Researcher: The target is a VRR-NUC domain-containing protein from Enterococcus: MILEKDVESYFKKQIEKKGAWCPKWESPGTRGVPDRLVFLPEGRITVVEMKRPKGGVVSKSQKKIAEKLRDLGHSVWHCYSKEEADWLINTFEEMGWLQ

The starting nanobody, numbered sequentially along its chain, is: QVQLVESGGGLVQAGGSLRLSCAASGFTGSIYGDHWYRQAPGKEREWVAAILDIGGNIHYADSVKGRFTISRDNAKNTVYLQMNSLKPEDTAVYYCNVDIRDDDGTFTRYWGQGTQVTVSS

Backbone model:
Amino acid sequence: MILEKDVESYFKKQIEKKGAWCPKWESPGTRGVPDRLVFLPEGRITVVEMKRPKGGVVSKSQKKIAEKLRDLGHSVWHCYSKEEADWLINTFEEMGWLQ
Amino acid sequence: QVQLVESGGGLVQAGGSLRLSCAASGFTGSIYGDHWYRQAPGKEREWVAAILDIGGNIHYADSVKGRFTISRDNAKNTVYLQMNSLKPEDTAVYYCNVDIRDDDGTFTRYWGQGTQVTVSS
């Protein structure tokens, strides 16, 4: 049984091996912030929302925060599995954000 | 069963415009990522643009910023690449690449067959 925290722990481990820093984003006064900030080489920052592999949904508050971030030009990524975590990290490499 | 149909390529004079389309069908679930890549003769395939996750995360290679615009029509499961101010250097076969998450959460990557874009000087 794979939990959201298992996917989150895996993503953090794998992307930090590639030179990123992936701290938890906690914002006590703001509901719906993505789970992880991702600090990438060359001063890039993005955010990742972790979801459980099955039945994971994006809440109303999460959608609202994602929309705000997008309006400011930031990407909000979603990650539902270890396979999606691997895909996302590879995508960042292909886009030149890692390495 | 998944099919990607690319269209919109062709021959155009420098400074001209083309709009590429990639329509996806034959799948269940949802599209989580659309990319355009290109490959010129004798060169390695290079990434051009992406529109990712359901939130519309959009990114471009430096060589095309300001000239190309990627967009998606979710109702048609179709990604577009509007290419303006085309240069001879943009000559390549353009491939769409679509990342699909099925209803079980299984994530699969699909490639189109490519569409030729030729920009004459």
């Amino acid at each position: 049984m794979i939990l959201e925290k298992d996917v989150e722990s895996y993503f953090k481990k794998q992307i930090e091996k590639k030179g990123a820093w992936c701290p938890k984003w906690e914002s006590p006064g703001t509901r719906g912030v993505p789970d992880r900030l991702v600090f990438l080489p060359e001063g890039r920052i993005t955010v990742v929302e972790m979801k459980r592999p099955k039945g994971g949904v994006v809440s109303k508050s999460q959608k609202k925060i994602a929309e705000k971030l997008r309006d400011l030009g930031h990407s909000v990524w979603h990650c539902y599995s270890k396979e999606e975590a691997d895909w996302l990290i590879n995508t960042f490499e292909e886009m030149g954000w890692l390495q | 069963q998944v099919q990607l149909v690319e269209s919109g390529g062709g021959l155009v004079q420098a400074g001209g415009s083309l709009r590429l389309s990639c329509a996806a069908s034959g799948f269940t679930g949802s599209i989580y990522g659309d990319h355009w890549y290109r490959q010129a003769p004798g060169k390695e395939r290079e990434w051009v643009a992406a529109i990712l996750d359901i939130g519309g995360n959009i990114h471009y290679a430096d060589s095309v910023k300001g000239r190309f615009t990627i967009s998606r029509d979710n109702a048609k499961n179709t990604v577009y690449l509007q290419m303006n101010s085309l240069k001879p250097e943009d000559t390549a076969v353009y491939y769409c690449n679509v990342d699909i998450r099925d209803d079980d959460g299984t994530f699969t990557r699909y490639w189109g067959q490519g569409t030729q874009v030729t920009v004459s000087s």

Modeller: All the structures and binding effects here are computed predictions, not laboratory measurements.

Researcher: What does R109F do in the nanobody's CDR3?

Modeller: Predicted binding is reduced. Neither the starting design nor this variant settles reliably on the target, so contacts cannot explain the difference. The starting design remains the current lead.

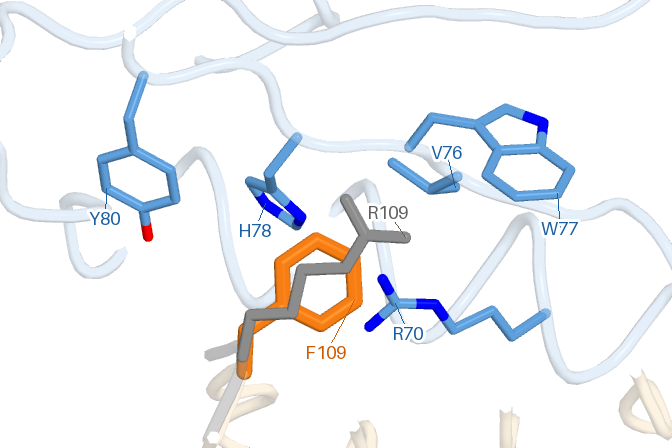
R109F near target Arg70, Trp77 and His78, with the old side chain gray, the new one orange and target residues blue. These views use one predicted model apiece and draw its polar contacts as dashes; a bond that most other predictions lack is treated as absent in the text.

Researcher: And L52Y, in CDR2?

Modeller: Predicted binding is essentially unchanged. With leucine or the larger, aromatic tyrosine, the nanobody's placement stays uncertain, and Leu52 is kept.

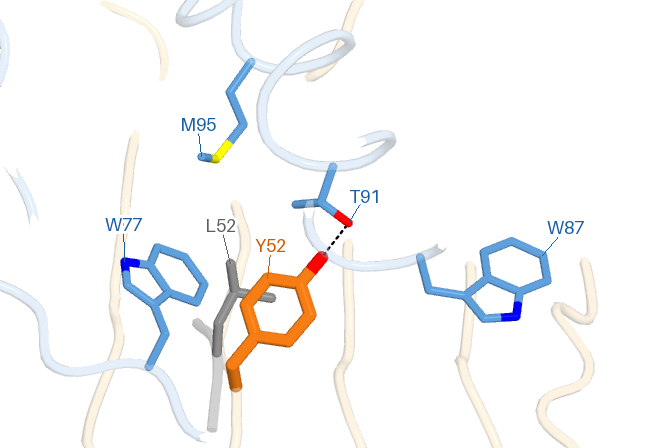
L52Y with target Trp77, Trp87, Thr91 and Met95.

Researcher: What about R109K?

Modeller: That design is predicted to bind far more tightly and becomes the current lead. A well-defined complex appears, with binder Lys109 forming a salt bridge to Glu94 on a target helix. Arginine is positive too, so charge alone is not the explanation; lysine's slimmer tip may fit better.

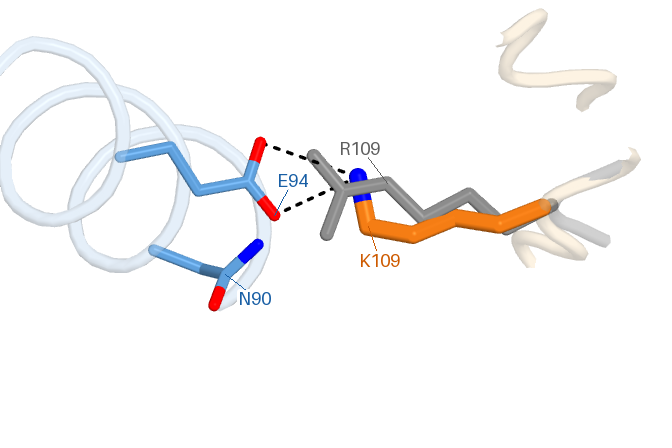
R109K with target Asn90 and Glu94.

Researcher: How does D99T fare in CDR3?

Modeller: Predicted binding is reduced, so Asp99 stays. Threonine hydrogen-bonds to target Trp87 and rests against it, just as aspartate does. However, the binder's framework Trp47 loses contact with target Glu94, suggesting an indirect cost.

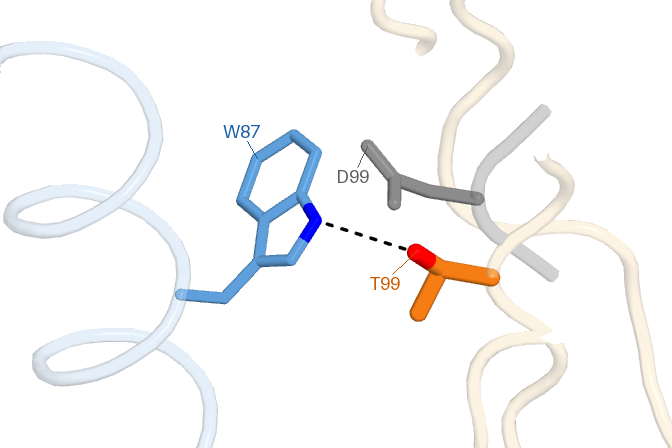
D99T with target Trp87.

Researcher: And F107M, in the same loop?

Modeller: It is predicted to bind more weakly than the current lead. Binder Phe107 lies against target Glu83, Glu84 and Trp87, whereas methionine keeps only Trp87. The nanobody shifts, and its Trp47 again leaves target Glu94. A flat ring probably covers this helical surface better than a flexible chain.

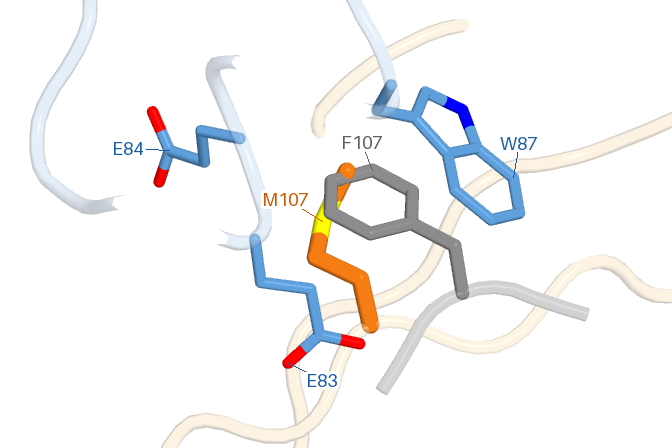
F107M with target Glu83, Glu84 and Trp87.

Researcher: Suppose a step combines W47Y in the framework, I54Y in CDR2 and R101Q in CDR3.

Modeller: Predicted binding is greatly reduced, and no dependable binding mode remains. In the current lead, binder Trp47 sits against target Glu94 and Met95, Ile54 grazes target His78 and Glu84, and Arg101 just reaches that same glutamate. The loss cannot be assigned to any one substitution.

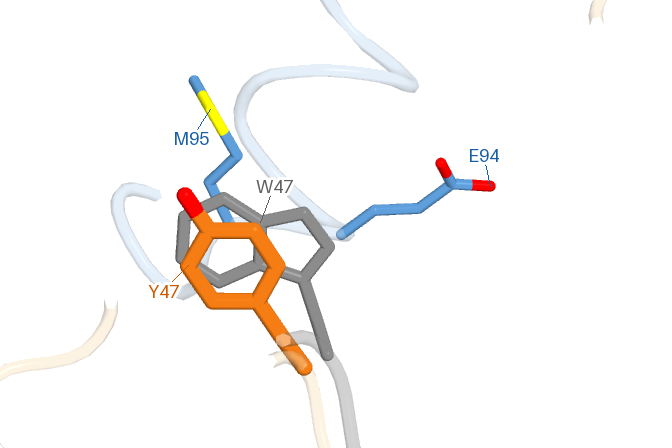
W47Y with target Glu94 and Met95.

Researcher: What happens with I54N, D99E and F107I?

Modeller: Predicted binding is reduced, and the current lead stands. Binder Asn54 has no stable partner, Glu99 hydrogen-bonds to target Thr91 instead of Trp87, and Ile107 keeps target Glu84 and Trp87 but misses Glu83.

The nanobody also moves. Its Tyr32 trades a hydrogen bond with target Glu84 for one with the His78 backbone, its Tyr37 meets target Glu94, its Asn57 swaps target Trp77 for Ser75, and its Leu52 leaves target Trp87. The new contacts apparently fail to make up for the old.

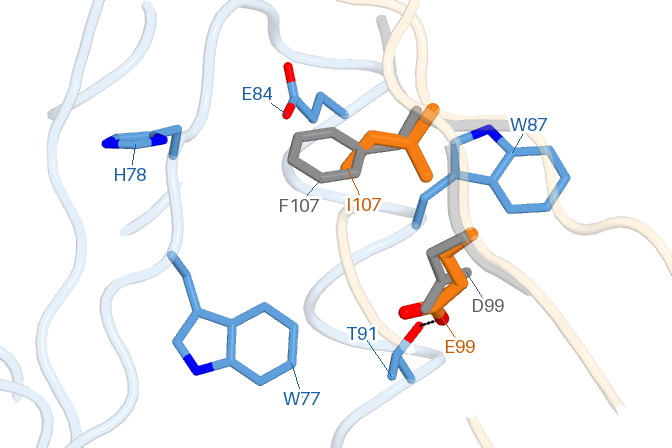
F107I and D99E with target Trp77, His78, Glu84, Trp87 and Thr91.

Researcher: And I54Y with G55L and R101T?

Modeller: That variant is predicted to bind far more weakly and has no reliable placement. The current lead, which is kept, has a backbone hydrogen bond from its Gly55 to target Arg70, plus the light contacts of its Ile54 and Arg101. This step cannot separate the three effects.

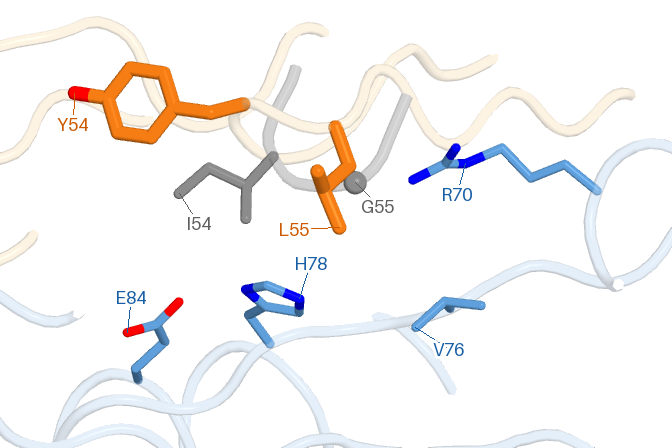
G55L and I54Y with target Arg70, Val76, His78 and Glu84.

Researcher: What does G55L do alone?

Modeller: Predicted binding is improved, making this the current lead. The hydrogen bond to target Arg70 gives way to binder Leu55 lying against His78 on a target strand, and binder Asn57 gains contact with target Ser75. Leucine plausibly covers surface that glycine cannot reach. The previous loss therefore seems to involve I54Y, R101T or both.

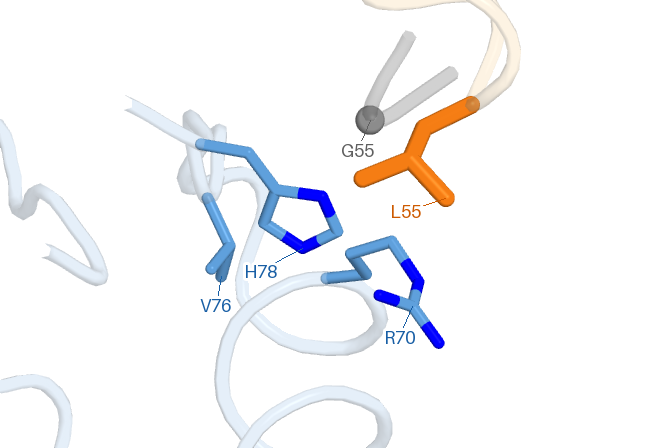
G55L with target Arg70, Val76 and His78.

Researcher: What if K109R restores the original arginine?

Modeller: Predicted binding is sharply reduced. The defined complex disappears, including the salt bridge to target Glu94. This supports a specific preference for binder Lys109, which stays.

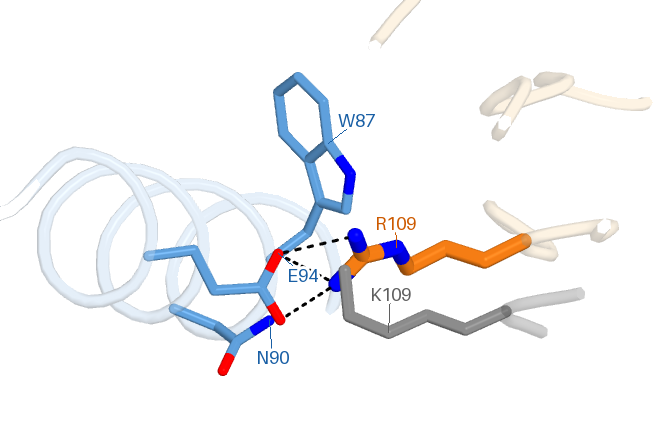
K109R with target Asn90, Glu94 and Trp87.

Researcher: And R101K?

Modeller: Predicted binding is about unchanged, so the current lead holds. Binder Arg101 now both leans on target Glu84 and forms a salt bridge with it. Lysine keeps the bridge without the packing, while binder Asp53 settles against target Trp87. Either positive side chain seems to serve here.

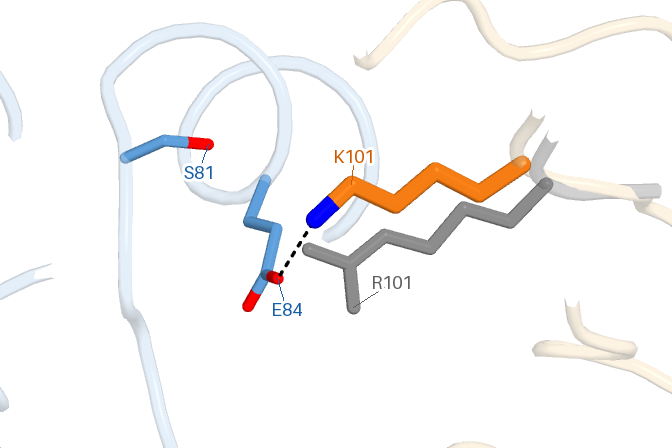
R101K with target Ser81 and Glu84.

Researcher: How about W47Y together with A50I and D53Y in CDR2?

Modeller: This design is predicted to bind much more weakly and is set aside. Binder Tyr47 keeps target Met95 but loses Glu94. Binder Ile50 reaches target Trp87, which alanine did not, while Tyr53 gives up aspartate's faint contacts with target Val76, Trp77 and Trp87.

Binder Tyr32 gains target Glu84, but binder Leu52 loses target Thr91 and Met95, and binder Asn57 loses its hydrogen bond to target Ser75. The added CDR2 bulk may disturb the fit, though no substitution is isolated.

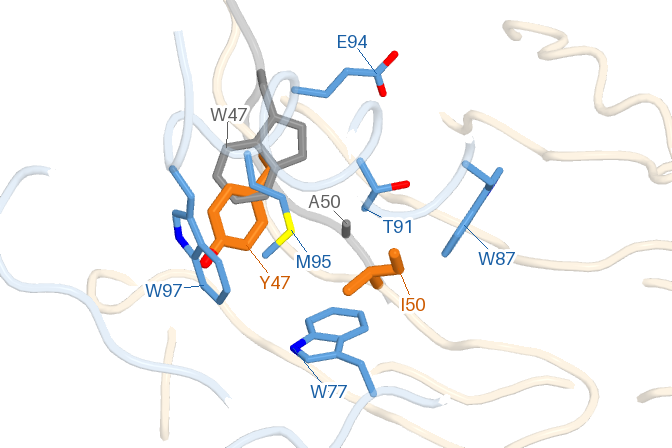
W47Y and A50I with target Trp77, Trp87, Glu94 and Met95.

Researcher: What comes of F107K?

Modeller: Predicted binding is greatly reduced, leaving no trustworthy complex, so binder Phe107 stays. Lysine might seem to suit target Glu83 and Glu84, but as with methionine, the ring's broad contact with them and Trp87 appears hard to replace.

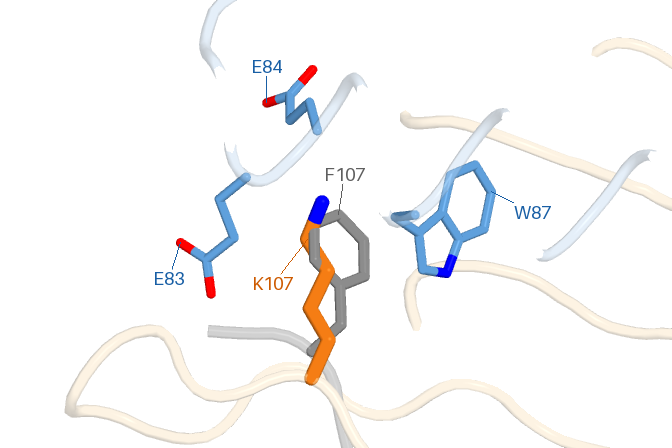
F107K with target Glu83, Glu84 and Trp87.

Researcher: And D53S, L55R and F107P together?

Modeller: They give a design predicted to bind far more weakly than the current lead, with no settled position. The step replaces the lightly engaged binder Asp53, the leucine against target His78 and the phenylalanine against target Trp87. Losing that ring could be enough, but the others may contribute.

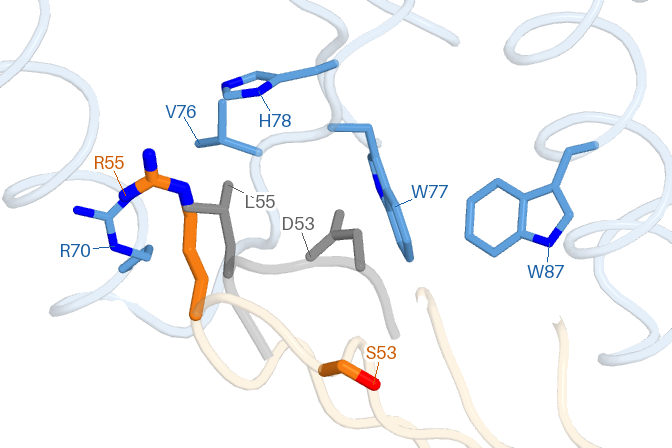
L55R and D53S with target Arg70, Val76, Trp77, His78 and Trp87.

Researcher: What does D99F do?

Modeller: Predicted binding is much reduced, and the nanobody's placement becomes uncertain. Phenylalanine's side chain cannot reproduce the hydrogen bond to target Trp87 and may crowd the site. Since threonine also falls short, binder Asp99 probably offers a particular fit as well as polarity, and it is kept.

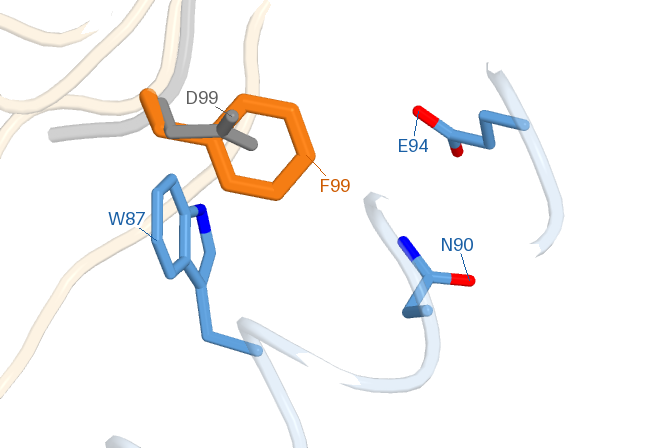
D99F with target Trp87, Asn90 and Glu94.

Researcher: What about D34R in CDR1, I54P in CDR2 and D104R in CDR3?

Modeller: Predicted binding is greatly improved, and this becomes the current lead. Direct contacts explain little: binder positions 34 and 104 have no consistent partner before or after, and Pro54 only brushes target His78, where Ile54 no longer had a steady contact. Replacing two aspartates with arginines may suit this glutamate-rich target face, and proline may stiffen CDR2, but neither effect is isolated.

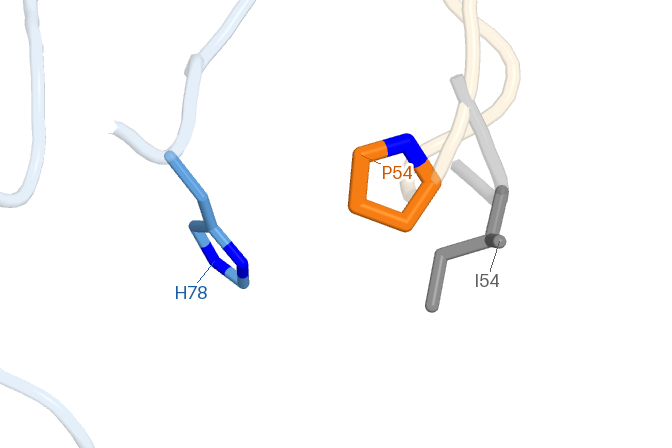
I54P with target His78.

Researcher: Which design is best overall?

Modeller: The one carrying D34R, I54P, G55L, D104R and R109K. It is predicted to bind far more tightly than the start, with a confidently modelled interface: QVQLVESGGGLVQAGGSLRLSCAASGFTGSIYGRHWYRQAPGKEREWVAAILDPLGNIHYADSVKGRFTISRDNAKNTVYLQMNSLKPEDTAVYYCNVDIRDDRGTFTKYWGQGTQVTVSS

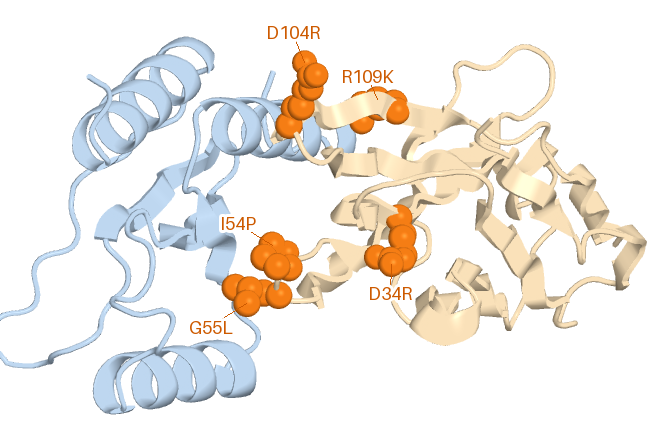
The whole final complex, with the target pale blue, the binder pale orange and side chains that differ from the start as orange spheres.

Researcher: So what does this target want from a binder?

Modeller: The predictions favor hydrophobic cover for the target's Trp77, Trp87 and Met95, with positive partners for its nearby glutamates. Binder Phe107 spans target Glu83, Glu84 and Trp87, and binder Tyr32 also rests on Trp87. Binder Leu52 contacts target Trp77, Trp87, Thr91 and Met95, Trp47 covers target Glu94 and Met95, and Leu55 lies along the target strand from Val76 to His78.

Among the binder's charged positions, 109 favors lysine specifically, paired with target Glu94, while 101 accepts arginine or lysine for target Glu84. Binder Asp99 hydrogen-bonds to target Trp87 and is preferred despite lying near the like charge of Glu94. Further hydrogen bonds join binder Tyr37 to target Glu94, and binder Asn57 and His59 to target Ser75.

The predictions argue against arginine or phenylalanine at binder position 109, losing the ring at 107, and replacing Asp99. They favor Arg34, Pro54 and Arg104 as a group, and disfavor tyrosine at 47 or 54 only in combination with other substitutions.